How do you grip a protein surface that is mostly charged and polar? This site on MntR, a transcriptional regulator from Alphaproteobacteria, is a set of helices where acidic and basic side chains surround a few hydrophobic ones. A binder has to displace water from that surface while giving the polar groups acceptable new neighbors.

The target sequence is: MTEHDTPPTEISPTEQAGRFARAREKQSMAILEDYVEMIGDLIAMHGEARVADIAERMGVAHPTATKAVARLKREGLATSRPYRGVFLTDKGEALANWVRVRHRTVVDLLIAVGVPQETAEADAEGIEHHVSRRTLKAFEAYLTDK

The starting design, a 91-residue minibinder, is: MSSREELFRLLYRLFSARPEEMPDYIRDLAAFARRQGFDREEAERAFRRFVERPGGPYGFRRAVQEAYEIYVLTGESSSEFLRRILEAAER

Predicted complex (target, then binder):
Amino acid sequence: MTEHDTPPTEISPTEQAGRFARAREKQSMAILEDYVEMIGDLIAMHGEARVADIAERMGVAHPTATKAVARLKREGLATSRPYRGVFLTDKGEALANWVRVRHRTVVDLLIAVGVPQETAEADAEGIEHHVSRRTLKAFEAYLTDK
Amino acid sequence: MSSREELFRLLYRLFSARPEEMPDYIRDLAAFARRQGFDREEAERAFRRFVERPGGPYGFRRAVQEAYEIYVLTGESSSEFLRRILEAAER
């Protein structure tokens, strides 16, 4: 009799690497969403988004914001022009708008389950990046039925 | 500012809005529709009817967001975008 009845379970190196890659992708996407949201905010409030203003509001050094904008450009989310600042592409605009819808819906759900307004706003900022589109649709369906 | 930039700024505020703020953004969206060749009063009435039903602000915001995703991802015109919303509002 060998040990074939209940061998130790081992996740393959490929499967384990896949799990970590998915986790890194989610964290990386959250960072992109923060910058896209900030750029959208600046455009909506001021009509323009300058790298210096992005850096100031994000609380990061100017070179950090410059690198983030370069990444947004590589991802097809943003463009820039000399003397005109940073602009969102069509894909970036879709993402910025979706992020704002997600934020409002998460806040409204938290309020609907009894969380006070101020707390709901703060908690939404902390969790909204982890709310999937499927979960968001369920939240919206719940809120619409009320 | 271009009509595309104007639409982005309007919708960004609409998507951030509380349900009670929707009437102001409906008025602004109807003004935008007029500039795209639609009858402003008809458009405003259609949007209001949608939003004033129970749960309507969430349904309206969902319809606008879905139309906007099609608009930005397919490159259709602002008129086609507005037509999608108006058709959803007439149901």

The binder meets the target mainly through its first and fourth helices. Each mutant is made from the template, meaning the best design so far, and compared with it. All structures and outcomes here are computed predictions, and none has been tested at the bench.

## Glutamine at 15

If F15Q were the only difference from the template, would predicted binding stay the same? No, it would decrease. The binder's F15, on helix 1, rests against the target's N97 and V101. Glutamine trades that flat, nonpolar ring for a flexible amide. The mutant has no reliable modelled pose, so there are no new contacts to explain the loss.

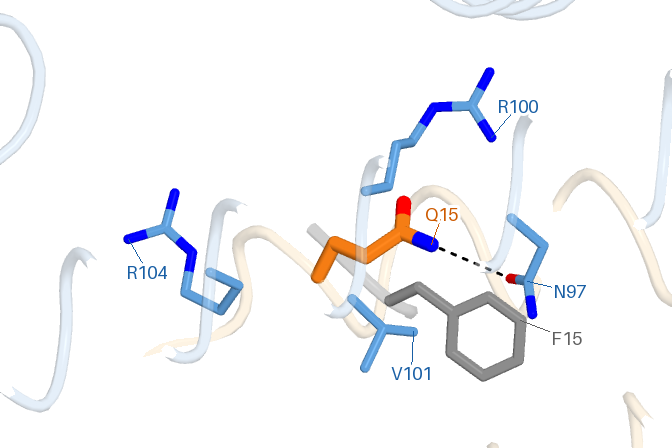
F15Q near the target's N97, R100, V101 and R104, with the old side chain in gray, the new one in orange and target residues in blue. Here and below, any dashes link polar atoms that lie close in one sampled model; the discussion ignores those that don't recur across predictions.

## Valine at 15

Would F15V be worth keeping? No, predicted binding declines with it. Valine is nonpolar, but short and branched next to the backbone, and this mutant also fails to settle convincingly on the target. Hydrophobicity alone is apparently not enough beside the target's N97 and V101.

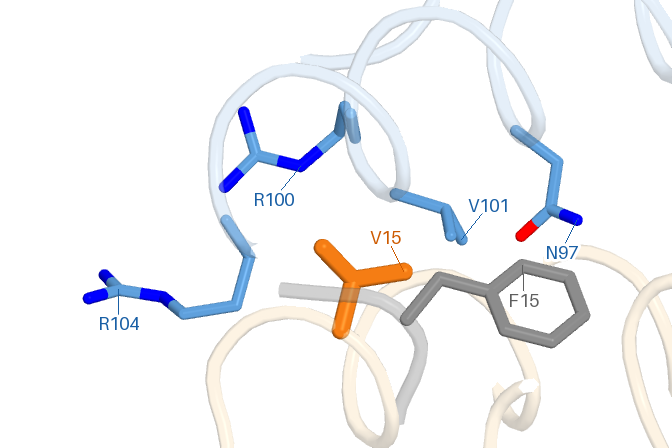
F15V near the target's N97, R100, V101 and R104.

## Leucine at 61

R61L: good idea or bad idea for binding? Bad idea; predicted binding drops. The binder's R61, on helix 4, lies against the target's V101 and R104. Leucine lacks arginine's reach and its charged, hydrogen-bonding tip. Either could matter, but the mutant's placement is too uncertain to say.

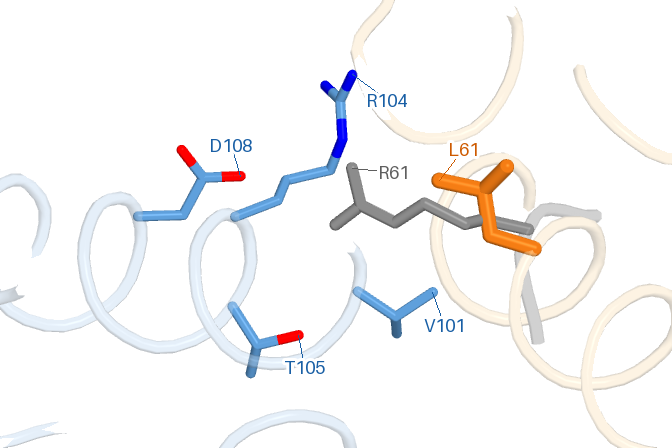
R61L near the target's V101, R104, T105 and D108.

## Phenylalanine at 9, serine at 61

Up, down or flat: where do R9F and R61S together send predicted binding? Down. The binder's R9, on helix 1, touches the target's A44 and hydrogen-bonds to the backbone of I43 and A44, bonds a phenylalanine side chain cannot make. Serine removes most of the chain that R61 lays against the target. No dependable pose emerges, and the blame cannot be assigned to either replacement.

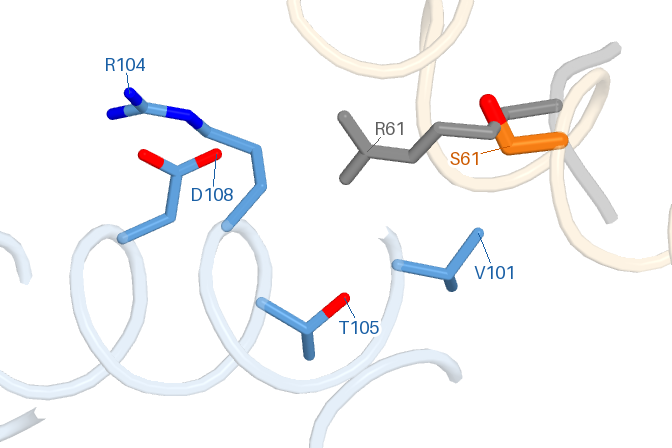
R61S, with the mutant laid onto the template's pose, near the target's V101, R104, T105 and D108.

## Valine at 65

Does Q65V leave binding intact? Yes, and it is predicted to improve it. The binder's Q65, on helix 4, only grazes the target's W98, V101 and R133. Valine sits firmly against N97, W98 and V101, and a compact nonpolar group plausibly suits this hydrophobic patch better than an amide does.

Elsewhere, the binder's R61 gains a salt bridge to the target's D108, while its F8 loses touch with the target's N97. This mutant becomes the template.

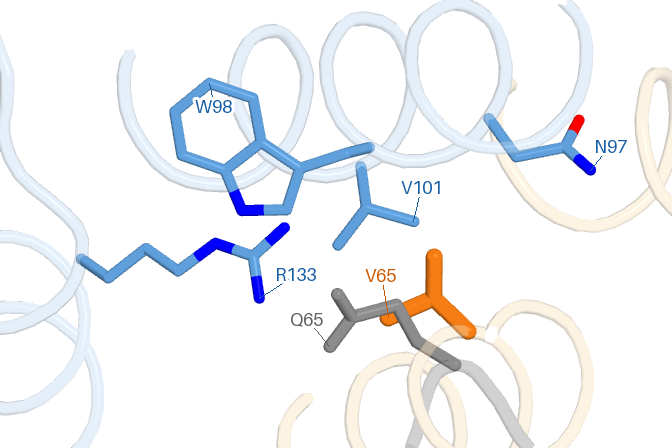
Q65V near the target's N97, W98, V101 and R133.

## Alanine at 8, histidine at 25

Does pairing F8A with Y25H sacrifice binding strength? No, predicted strength improves. The binder's F8, on helix 1, leans on the target's E93, which alanine hardly reaches. Position 25, on helix 2, has no lasting target contact with either side chain.

The interface shifts elsewhere: the binder's G55 backbone hydrogen-bonds to the target's T144 and its Y58 meets T105, while the R61 salt bridge disappears. Removing the ring may let the binder reseat, but neither replacement is tested alone, so neither gets the credit. Both join the template.

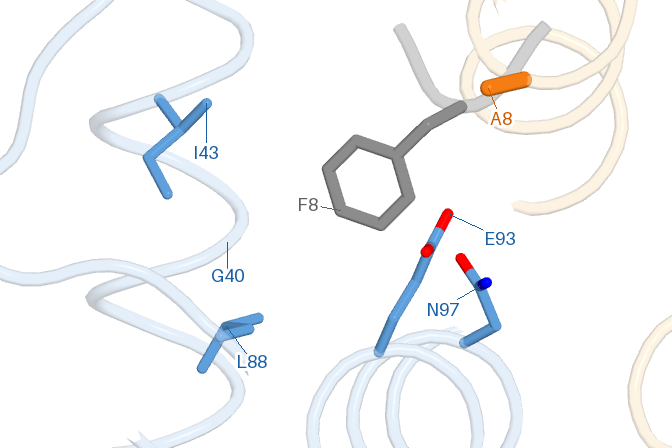
F8A near the target's G40, I43, L88, E93 and N97.

## Serine at 42

With E42S as the only change, would predicted binding remain the same? Yes, about the same. The binder's position 42 is on helix 3, and neither glutamate nor serine engages the target from there. Losing a charge this far from the site seems to matter little, and the template stands.

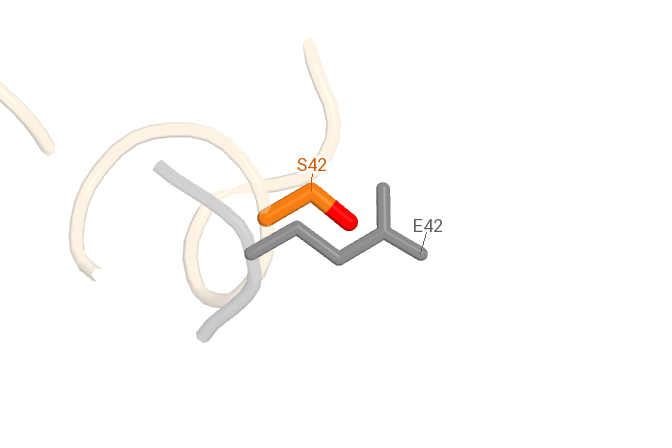
E42S, with no target residue close enough to be drawn.

## Tyrosine at 73

If L73Y were adopted, would it earn its place? Not especially; predicted binding barely changes. The binder's L73, on helix 4, rests on the target's K91, and so does tyrosine. The larger ring finds no new partner, and the template keeps leucine.

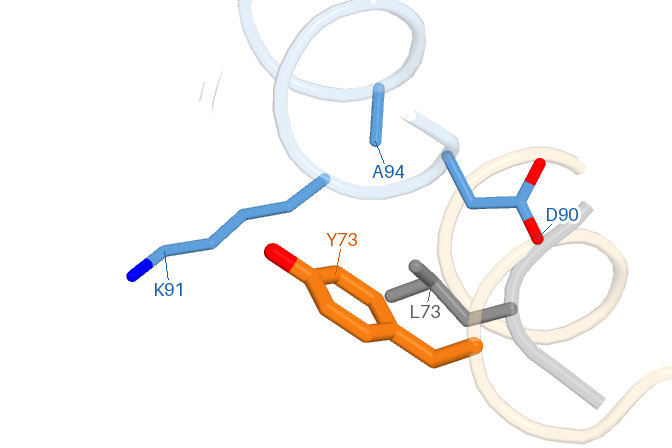
L73Y near the target's D90, K91 and A94.

## Alanine at 59

Is G59A a good idea or a bad one? Neither, really. Predicted binding holds steady. The binder's G59, on helix 4, just brushes the target's E140, and alanine makes no consistent contact. Alanine generally favors a helix more than glycine does, but no benefit shows here, so glycine stays.

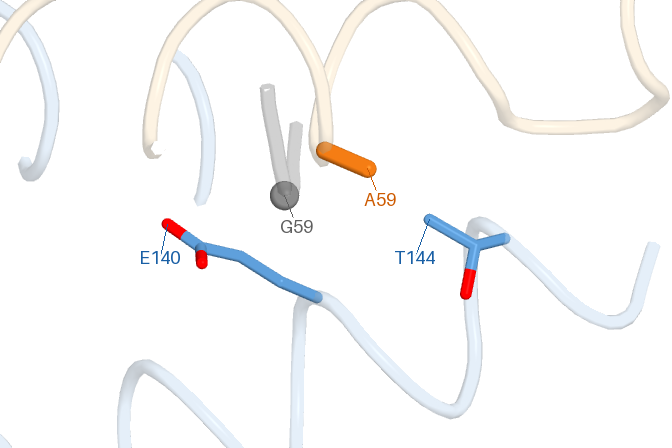
G59A near the target's E140 and T144.

## Alanine at 73

Does L73A move predicted binding up, down or leave it flat? Flat. Shortening the binder's side chain gives up the contact with the target's K91, and the binder's R62 also loses touch with the target's W98. With leucine, tyrosine and alanine faring alike, the K91 contact probably contributes little. The template is unchanged.

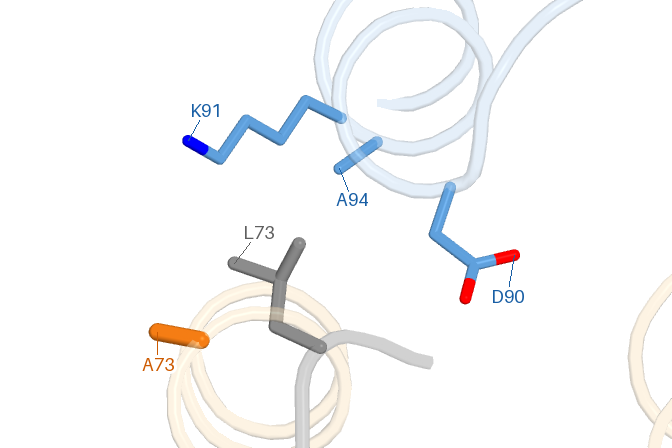
L73A near the target's D90, K91 and A94.

## Leucine at 72

Does binding survive V72L? Yes, and it improves in the prediction. The binder's V72, on helix 4, touches the target's D90, whereas leucine lies against E93 and A94. Its extra reach probably lets it cover the alanine's methyl group and the nonpolar stem of the glutamate. The replacement goes into the template.

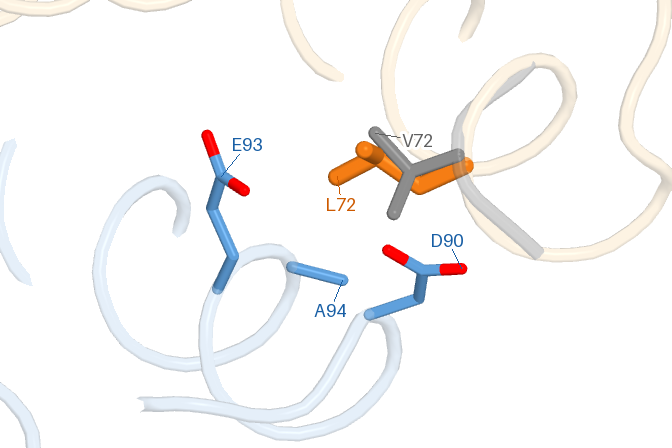
V72L near the target's D90, E93 and A94.

## Leucine at 15

Does F15L cost binding strength? Yes, predicted strength is sacrificed. In the current template, the binder's F15 lies against the target's N97, R100 and V101. Leucine keeps N97 and V101 but misses R100, and the binder's Y58 loses contact with the target's E140. A branched side chain may fit this spot less well than a flat ring.

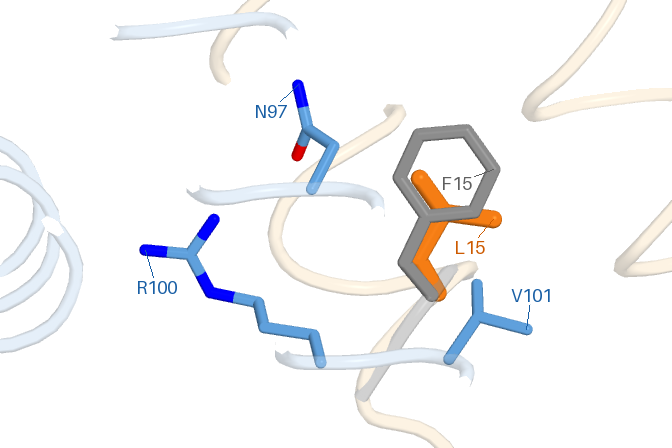
F15L near the target's N97, R100 and V101.

## Isoleucine at 15

If F15I were the sole difference, would predicted binding hold? No, it would decrease. Isoleucine touches the same target residues as the binder's phenylalanine, N97, R100 and V101, so the contacts do not explain the drop. They also caution against blaming leucine's result on R100 alone.

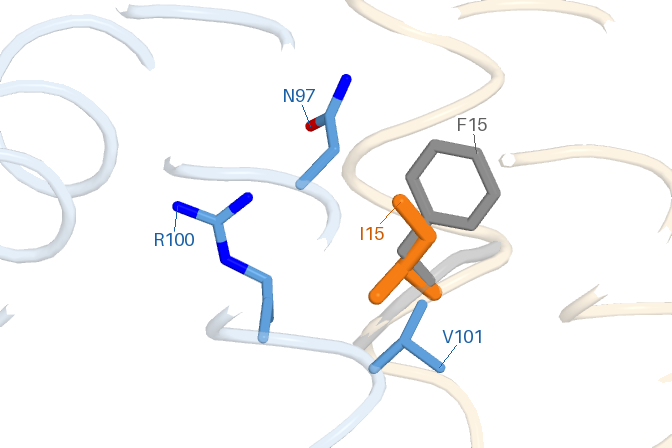
F15I near the target's N97, R100 and V101.

## Valine at 58

Is Y58V worth keeping for binding? Not especially; the prediction hardly moves. The binder's Y58, on helix 4, hydrogen-bonds to the target's D108 and lies against D108, E140 and L143. Valine retains that packing without the hydrogen bond, while the binder's R61 regains its salt bridge to D108. One polar contact may be compensating for the other. Tyrosine stays in the template.

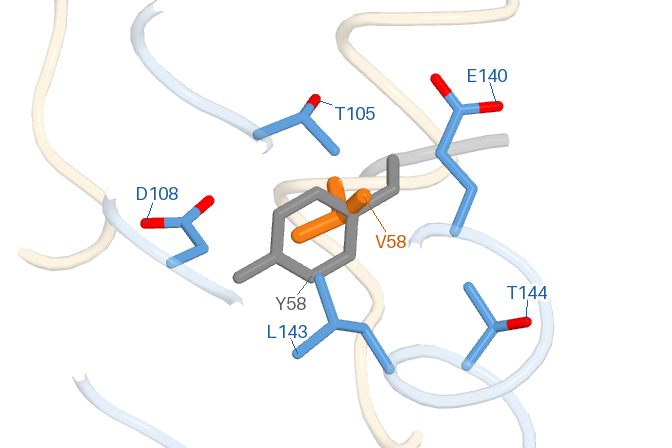
Y58V near the target's T105, D108, E140, L143 and T144.

## Glutamate at 16

What about S16E, good idea or bad? Bad idea; predicted affinity falls. The binder's S16, on helix 1, is only in glancing contact with the target's R100 and R104. Glutamate presses against R100 and forms a salt bridge with it, but also brings its negative charge close to the target's D41. That repulsion, plus the cost of stripping water from a carboxylate, probably outweighs the new pairing.

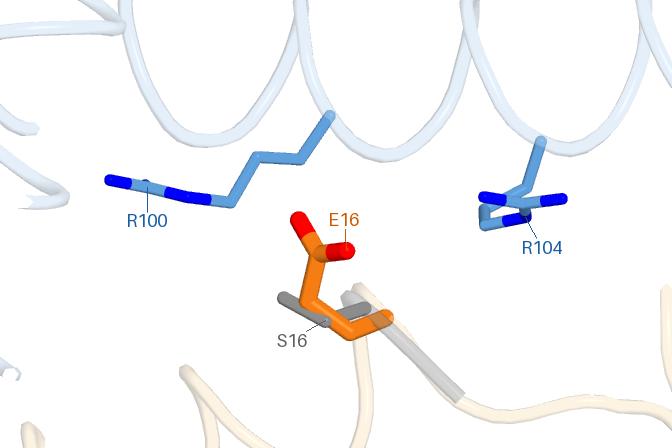
S16E near the target's R100 and R104.

## Alanine at 15

Up, down or flat for predicted binding with F15A? Up. Alanine still touches the target's N97 and R100 but gives up V101. Helix 4 rearranges its contacts: the binder's R62 reaches V101, its R61 hydrogen-bonds to T105, and its E66 forms a salt bridge with R133. In exchange, the binder's V65 loses W98 and its Y68 loses N97.

Perhaps a methyl group leaves room for helix 4 to settle differently, while the mid-sized side chains give up the ring's fit without freeing enough space. This mutant becomes the template.

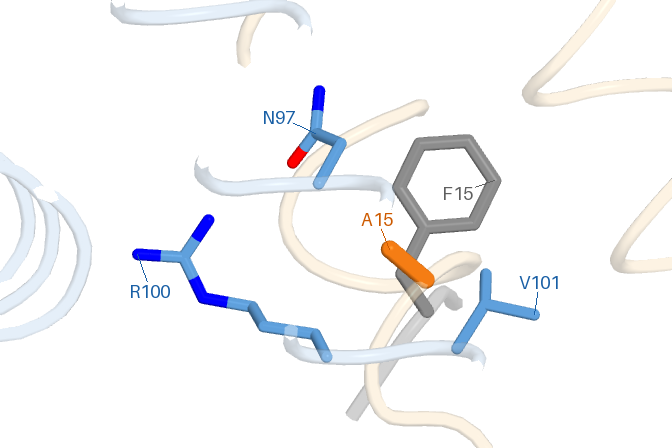
F15A near the target's N97, R100 and V101.

## What this target wants

The best design carries F8A, F15A, Y25H, Q65V and V72L. It is predicted to be far better than the starting design, with a confidently modelled interface.

Its sequence is: MSSREELARLLYRLASARPEEMPDHIRDLAAFARRQGFDREEAERAFRRFVERPGGPYGFRRAVVEAYEIYLLTGESSSEFLRRILEAAER

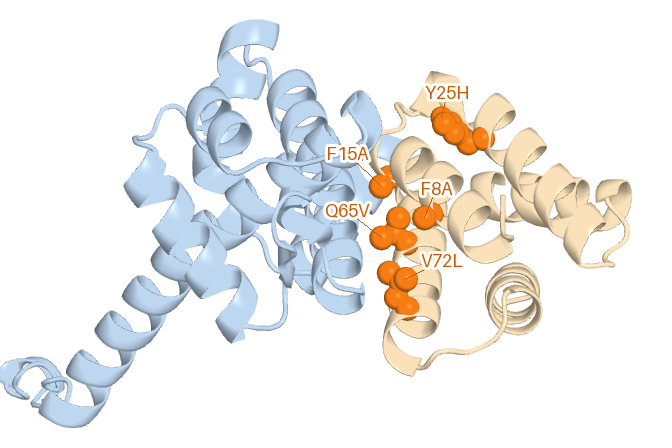
The whole final complex, with the target in pale blue, the binder in pale orange and side chains that differ from the start as orange spheres.

The predictions favor a binder whose helix 4 carries most of the interface, with nonpolar side chains matched to the space: valine at 65 against the target's N97 and V101, and leucine at 72 over D90, E93 and A94. They also favor keeping arginine at 61, which meets the target's V101, R104 and T105. Binder position 58 packs near the target's L143 and accepts tyrosine or valine.

Polar pairings surround this core, though their individual worth is untested. The binder's R4 pairs with the target's D90, Y12 with D41, R62 with E140, Y68 with E93, and both E66 and E69 with R133.

On helix 1, the predictions favor alanine at 15, followed by phenylalanine, and alanine at 8 at least alongside histidine at 25. Binder positions 42, 59 and 73 seem indifferent to the replacements tried. The choices predicted to weaken binding are glutamine or a branched side chain at 15, leucine at 61, the R9F and R61S pair, and glutamate at 16, where a salt bridge to the target's R100 comes with a like charge beside D41.